Engineer: The target is a hemerythrin-like domain-containing protein from Bacillota.

Target sequence: MGKAIQDLRDEHASIHHVLSLMDRMLMDYTSQPSVKLRYYNELTTFYKVFADACHHGKEERYLFRYLASLKDPKIDVVLDELKDDHMQARRWVARMDDALFVEDLNEFARCAREYRDLLILHIEKEDRFFALIDGMMEDEVQRVIFSEFELHEEDVIGYGVHEELHKMIDQWGEIFNRE

Starting binder: MSELKEMAEVLERILEKIRDENVGVRQIKNDMRFLARRIRSGDASLIAFADFYLDLTMLAERLGNSELIKKIETFKEYVKEEQARRRRERRERE

The two are predicted to dock like this:
């Protein structure tokens, strides 16, 4: 598996893990609201920064741009579908954020479950697509794209932020997987 | 850190002058107040910086406010300096 595809798949695993932690948090979403509001805000921030600005941004700006340059109509149809998924996911996260600002936990939970369902299907579709395109790309092409991913992380979300997000995930795992 | 504190105050003042009652604008104003307090106490997280300037950049572009865009870029540079400082301090402890 080439370096760029491996990086994106590792991030899919992280996102999938956070979605499962969110499910645990939502099981009794109205209890202990002051404590849970902190975690819900952290989850929503993770989705905005890690899943959208970083991960989807890397895909759209570098990988999908490269794939579009191949001028293959079958690839272009998939790219359009995946970009639409990103846009819909972004809309759900904005609704989650709005719900938290007004402390409407019923609306937050509804939007969070819609986001989860969308993103699970999106990741499954994207992973199948990545398995196909991985063999179409030379290792050097993937190394160039990966170097662009690293610049994207620094330019868009900032140096050290990706590492801090992983620490935040680890802390959630310690709190919610014990129970 | 003093430059970051001063820029946060400038951004807070600029945001308070925006008359948009949209929920997203109120949210960004509230986030700035919270972040400014954390910056003053030295307790602002790198994730909070990233979240804030992503939302603020989207707002500034929507409003077409070139002055705000320039201030955001300056703020981002001060955040990069703070990130580098925290990285150096962590390495020295190891």
């Amino acid at each position: 598996m080439g370096k760029a595809i491996q990086d994106l798949r590792d991030e899919h695993a992280s996102i999938h893990h956070v979605l499962s932690l969110m499910d645990r948090m939502l099981m009794d979403y109205t209890s202990q609201p002051s404590v849970k509001l902190r975690y819900y805000n952290e989850l929503t921030t993770f989705y905005k920064v890690f899943a959208d600005a970083c991960h989807h941004g890397k895909e759209e700006r570098y990988l999908f741009r490269y794939l579009a340059s191949l001028k293959d109509p079958k690839i272009d149809v998939v790219l359009d579908e995946l970009k639409d998924d990103h846009m819909q996911a972004r809309r759900w996260v904005a609704r989650m954020d709005d719900a938290l600002f007004v402390e409407d936990l019923n609306e937050f939970a509804r939007c969070a479950r819609e986001y989860r369902d969308l993103l699970i299907l999106h990741i499954e579709k994207e992973d199948r697509f990545f398995a196909l395109i991985d063999g179409m790309m030379e290792d050097e092409v993937q190394r160039v794209i990966f170097s662009e991913f690293e610049l994207h992380e620094e330019d868009v979300i900032g140096y050290g932020v990706h590492e801090e997000l992983h620490k935040m995930i680890d802390q959630w795992g310690e709190i919610f997987n014990r129970e | 850190m003093s430059e970051l504190k001063e820029m946060a105050e400038v951004l807070e003042r600029i945001l308070e002058k925006i008359r948009d009652e949209n929920v997203g604008v109120r949210q960004i104003k509230n986030d700035m107040r919270f972040l400014a307090r954390r910056i003053r106490s030295g307790d602002a997280s790198l994730i909070a910086f990233a979240d804030f300037y992503l939302d603020l950049t989207m707002l500034a572009e929507r409003l077409g406010n070139s002055e705000l865009i320039k201030k955001i870029e300056t703020f981002k540079e001060y955040v990069k300096e703070e990130q580098a400082r925290r990285r150096r301090e962590r390495r020295e402890r190891e």

Analyst: All structures and outcomes here come from computer prediction, not measurement, and real binding may differ.

Engineer: The first round is Q27R, in the binder's second helix. True or false: it is predicted to outperform the starting design.

Analyst: True, it is. Gln27 hydrogen-bonds to the target's Asp97 and rests against Phe101. Arginine keeps the ring contact and forms salt bridges with Asp97 and Asp98, which probably outweigh the like charge of the target's nearby Lys48. This becomes the working design.

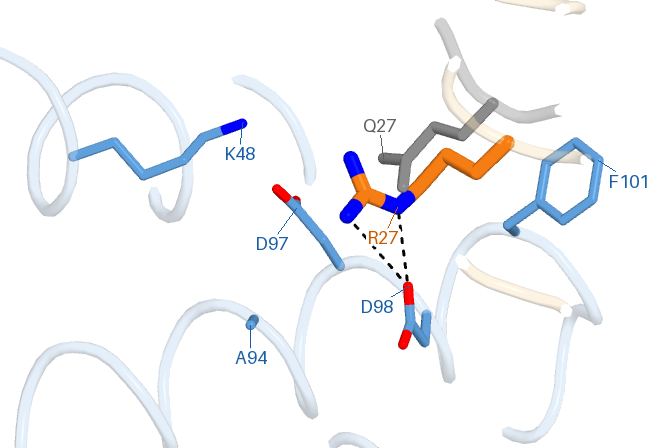
Q27R near the target's Lys48, Asp97, Asp98 and Phe101, with the old side chain gray, the new one orange and target residues blue. Only one of the repeated predictions is pictured each time, with dashes for its possible hydrogen bonds; the text goes by what most predictions agree on, which may be fewer bonds.

Engineer: Is L54E, in the third helix, predicted to be deleterious to binding?

Analyst: Yes, severely. Leu54 nestles against the target's Lys48, Val49 and Ala53. The glutamate variant cannot be placed reliably, perhaps because burying a charge against this largely nonpolar patch is costly.

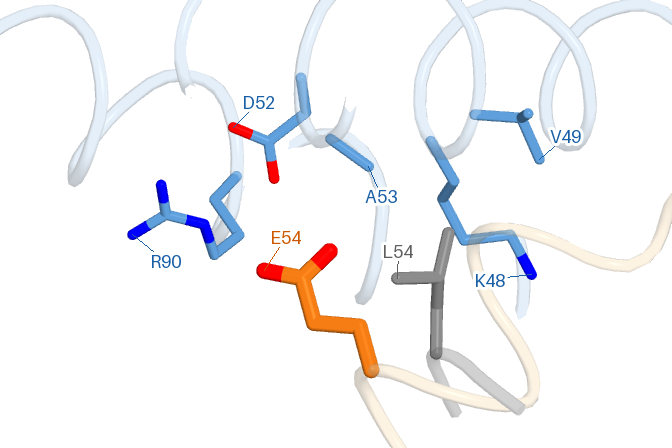
L54E overlaid on the earlier pose, near the target's Lys48, Val49 and Ala53.

Engineer: What is the expected outcome of R87W, in the fourth helix?

Analyst: Likely comparable to the working design. Arginine and tryptophan both lie against the target's loop residue Tyr159. The binder's Arg90 gains a salt bridge to the target's Glu164, without evident benefit, so Arg87 stays.

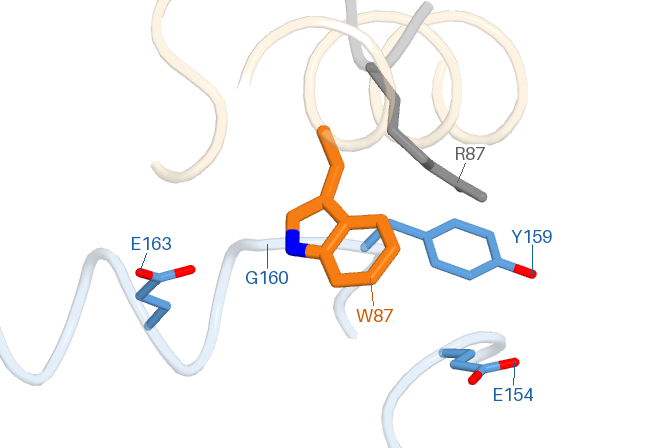
R87W beside the target's Glu154, Tyr159 and Glu163.

Engineer: True or false: R90K, further along that helix, would beat the working design.

Analyst: False, they are predicted to tie. The binder's Arg90 only grazes the target's Tyr159, and lysine makes no lasting contact, so there seems little to lose. The binder's Lys76 gains a salt bridge to the target's Asp155, but the mutation is not kept.

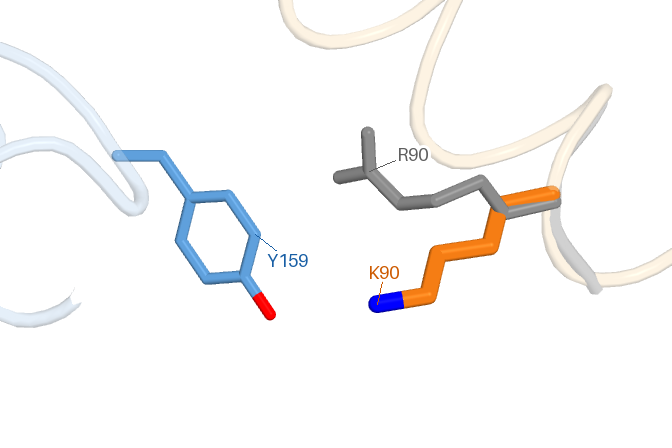
R90K near the target's Tyr159.

Engineer: Is A50P, in the third helix, expected to harm binding?

Analyst: Yes, greatly. Ala50 touches the target's Val49, while the proline variant has no dependable bound arrangement. Proline lacks a backbone amide hydrogen and may distort this central binding helix.

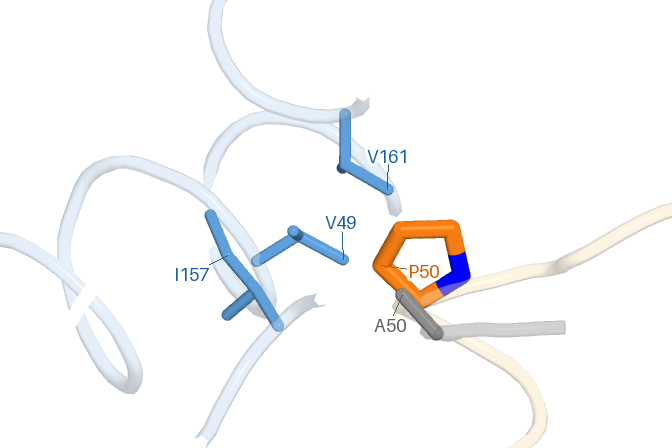
A50P overlaid on the earlier pose, near the target's Val49, Ile157 and Val161.

Engineer: What is the prediction for I47Y, a turn earlier?

Analyst: Likely impaired relative to the working design. Ile47 sits against the target's Glu164 and Leu165. Tyrosine keeps Glu164 but trades Leu165 for Thr45 and Val161, and the binder's Asp51 loses its hydrogen bond to Thr45. The bulky ring may crowd its neighbors.

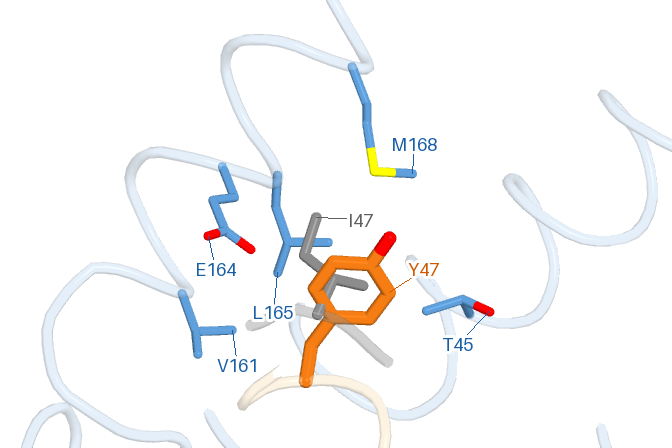
I47Y among the target's Thr45, Val161, Glu164 and Leu165.

Engineer: True or false: R87K would improve on the working design.

Analyst: False, a tie is expected. Lysine leans on the target's Tyr159 as arginine does, suggesting that the contact does not need arginine's particular tip. Arg87 remains.

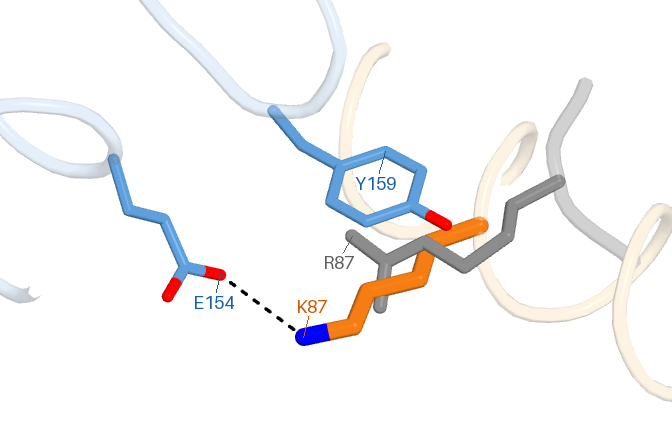
R87K beside the target's Glu154 and Tyr159.

Engineer: Is I47V predicted to be deleterious?

Analyst: No, it looks neutral. Valine preserves contact with the target's Glu164 and Leu165, adding Met168 and a backbone hydrogen bond to Glu164. A compact, branched hydrophobic residue seems sufficient, but with no gain Ile47 stays.

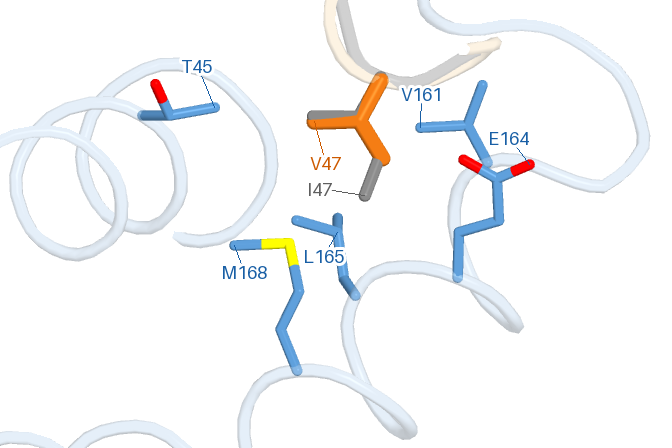
I47V near the target's Glu164, Leu165 and Met168.

Engineer: What binding outcome is expected for R27Y?

Analyst: Likely far poorer than the working design. Tyrosine still meets the target's Phe101 and hydrogen-bonds to Lys48 and Asp97, but the salt bridges to Asp97 and Asp98 disappear. New contacts elsewhere do not compensate. Since arginine also beats glutamine here, positive charge is probably what this acidic patch rewards.

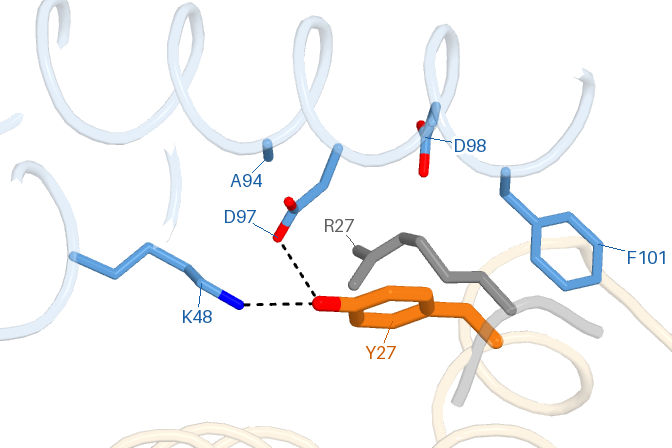
R27Y beside the target's Lys48, Asp97, Asp98 and Phe101.

Engineer: True or false: I47R would outperform the working design.

Analyst: False, it is predicted to underperform badly. Isoleucine's fit against the target's Glu164 and Leu165 gives way to an uncertain docking. Although Glu164 is acidic, the surrounding Val161, Leu165 and Met168 are nonpolar and probably accommodate a long, charged side chain poorly.

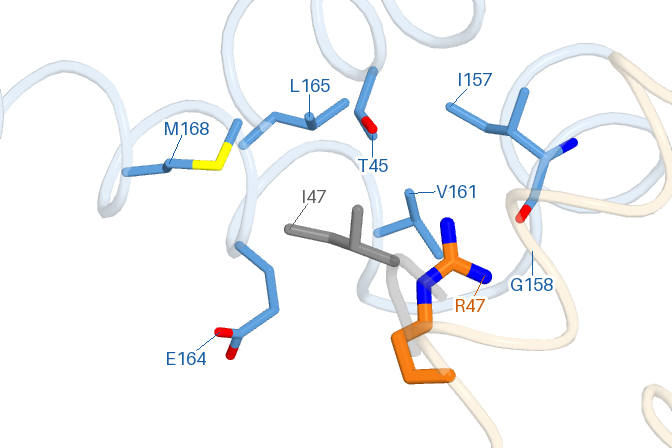
I47R overlaid on the earlier pose, near the target's Val161, Glu164, Leu165 and Met168.

Engineer: Is D51R, in the third helix, expected to weaken binding?

Analyst: No, it is predicted to be advantageous. Asp51 hydrogen-bonds to the target's Thr45 and pairs with Lys48. Arginine keeps a bond to Thr45, adds hydrogen bonds to Thr44 and the Asn41 backbone, and reaches Asp97 for a salt bridge. That wider network apparently outweighs turning Lys48 from a partner into a like-charged neighbor. The working design now carries Q27R and D51R.

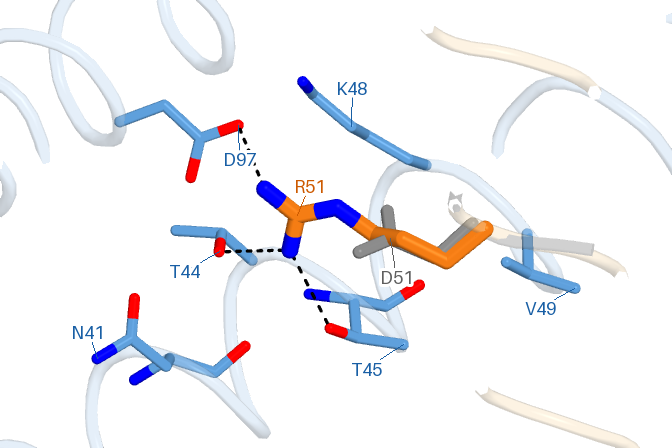
D51R among the target's Asn41, Thr44, Thr45, Lys48 and Asp97.

Engineer: What is the expected outcome of A50V?

Analyst: Likely improved over the working design. Ala50 now touches the target's Ile157 and Val161, whereas valine settles against Val49. The binder's Leu46 gains contacts with the target's Tyr159 and Glu164, and Ile47 with Thr45, though Lys76 loses a hydrogen bond to the Asp155 backbone. A little more nonpolar bulk may seat the helix better. A50V joins the working design.

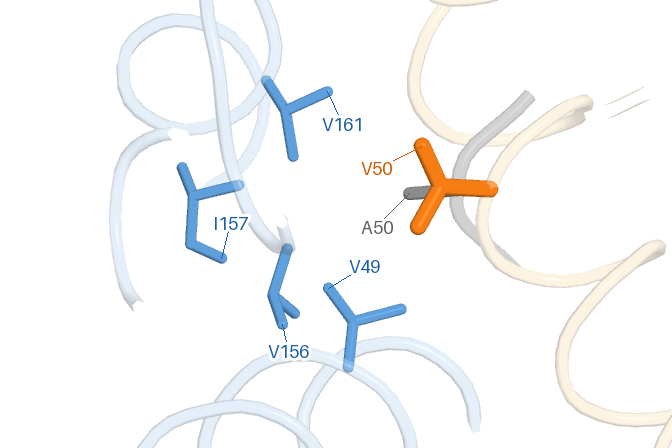
A50V near the target's Val49, Ile157 and Val161.

Engineer: True or false: Q83V, in the fourth helix, would bind better than the working design.

Analyst: False, it is predicted to do much worse. Gln83 lies against the target's Gly158 and hydrogen-bonds to the backbone of Ile157 and Tyr159. Valine cannot make those bonds and merely brushes Tyr159, while the binder's Leu46 and Arg86 lose touch with that tyrosine. Glutamine probably anchors the target's loop.

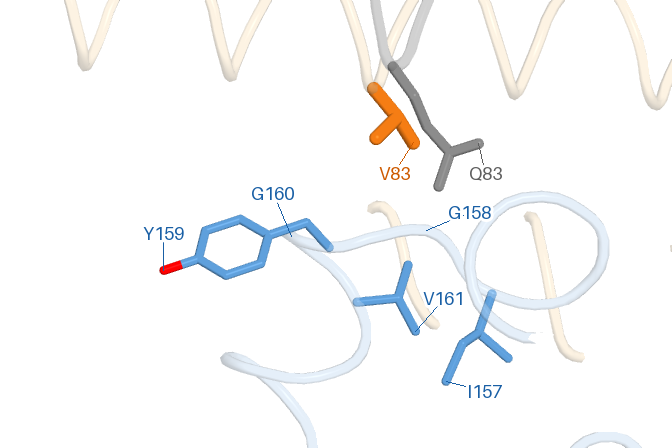
Q83V beside the target's Ile157, Gly158 and Tyr159.

Engineer: Is N30Q, in the second helix, predicted to be deleterious?

Analyst: No, it appears neutral. Both amide side chains rest on the target's Phe101, and the extra length finds no new partner. Asn30 stays.

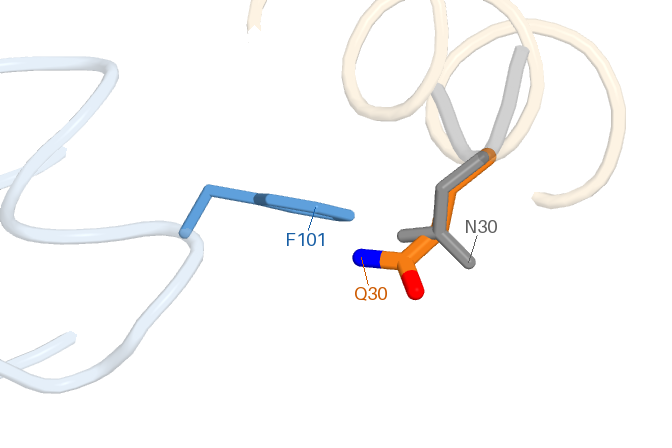
N30Q beside the target's Phe101.

Engineer: What is the prediction for I47K?

Analyst: Likely severely impaired. Ile47 now contacts the target's Thr45, Val161, Glu164 and Leu165, with a backbone hydrogen bond to Glu164. With lysine, no trustworthy complex emerges. This echoes arginine and, given the tyrosine and valine results, points to a preference for compact, nonpolar side chains.

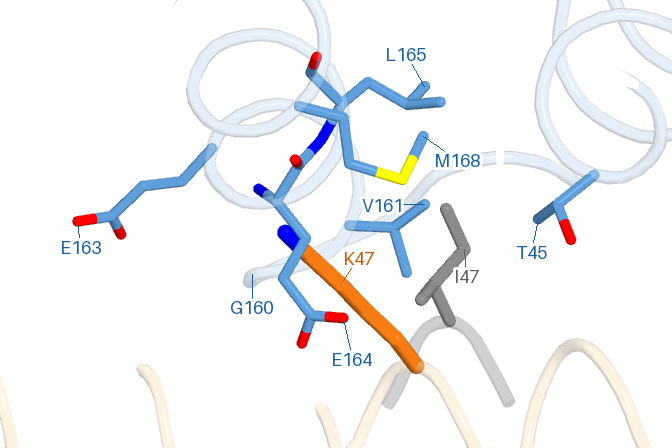
I47K overlaid on the earlier pose, near the target's Thr45, Val161, Glu164 and Leu165.

Engineer: True or false: R87K would outperform the working design now that it includes D51R and A50V.

Analyst: False, the prediction is again a tie. Either side chain lies against the target's Tyr159, so the position still seems tolerant and Arg87 is retained.

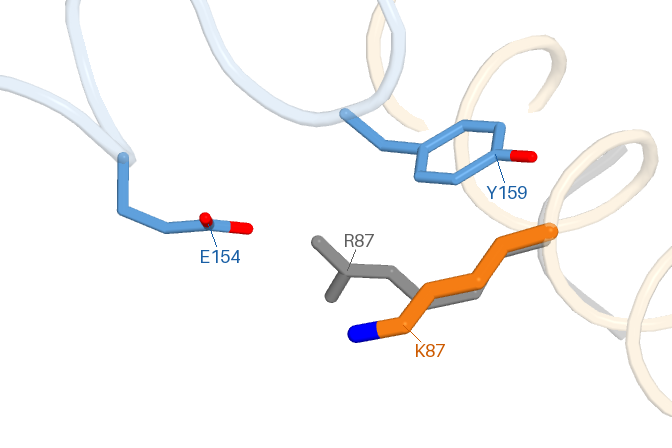
R87K near the target's Glu154 and Tyr159.

Engineer: Which design is best overall?

Analyst: The one carrying Q27R, A50V and D51R. It is predicted to bind far better than the starting design, with a confidently modelled interface.

Final binder: MSELKEMAEVLERILEKIRDENVGVRRIKNDMRFLARRIRSGDASLIAFVRFYLDLTMLAERLGNSELIKKIETFKEYVKEEQARRRRERRERE

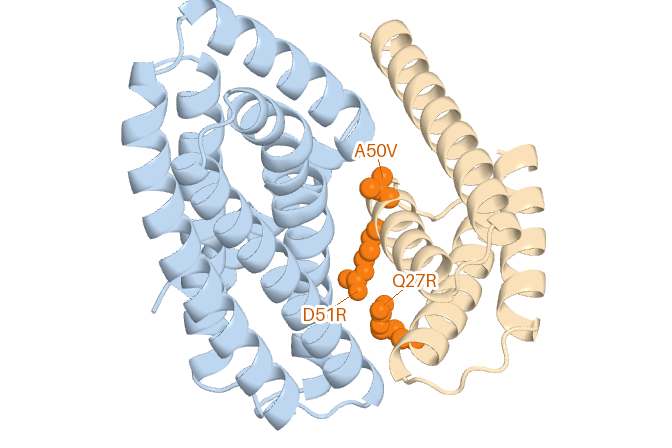
The whole final complex, with the target pale blue, the binder pale orange and the side chains changed by Q27R, A50V and D51R as orange spheres.

Engineer: What does this target want from a binder?

Analyst: The predictions favor a nonpolar core along the binder's third helix: isoleucine or valine at 47 against the target's Glu164 and Leu165, valine at 50 against Val49, and leucine at 54 against Val49 and Ala53. Beside that core they favor arginine at 27, reaching the target's Asp97 and Asp98, and at 51, linking Asp97 with Asn41, Thr44 and Thr45. Glutamine at 83 suits the target's backbone around Gly158. Binder positions 30, 87 and 90 tolerate the substitutions tried but gain nothing.

They disfavor positive charge or a bulky ring at 47, proline at 50, negative charge at 54, and giving up the salt bridges at 27 or the hydrogen bonds at 83.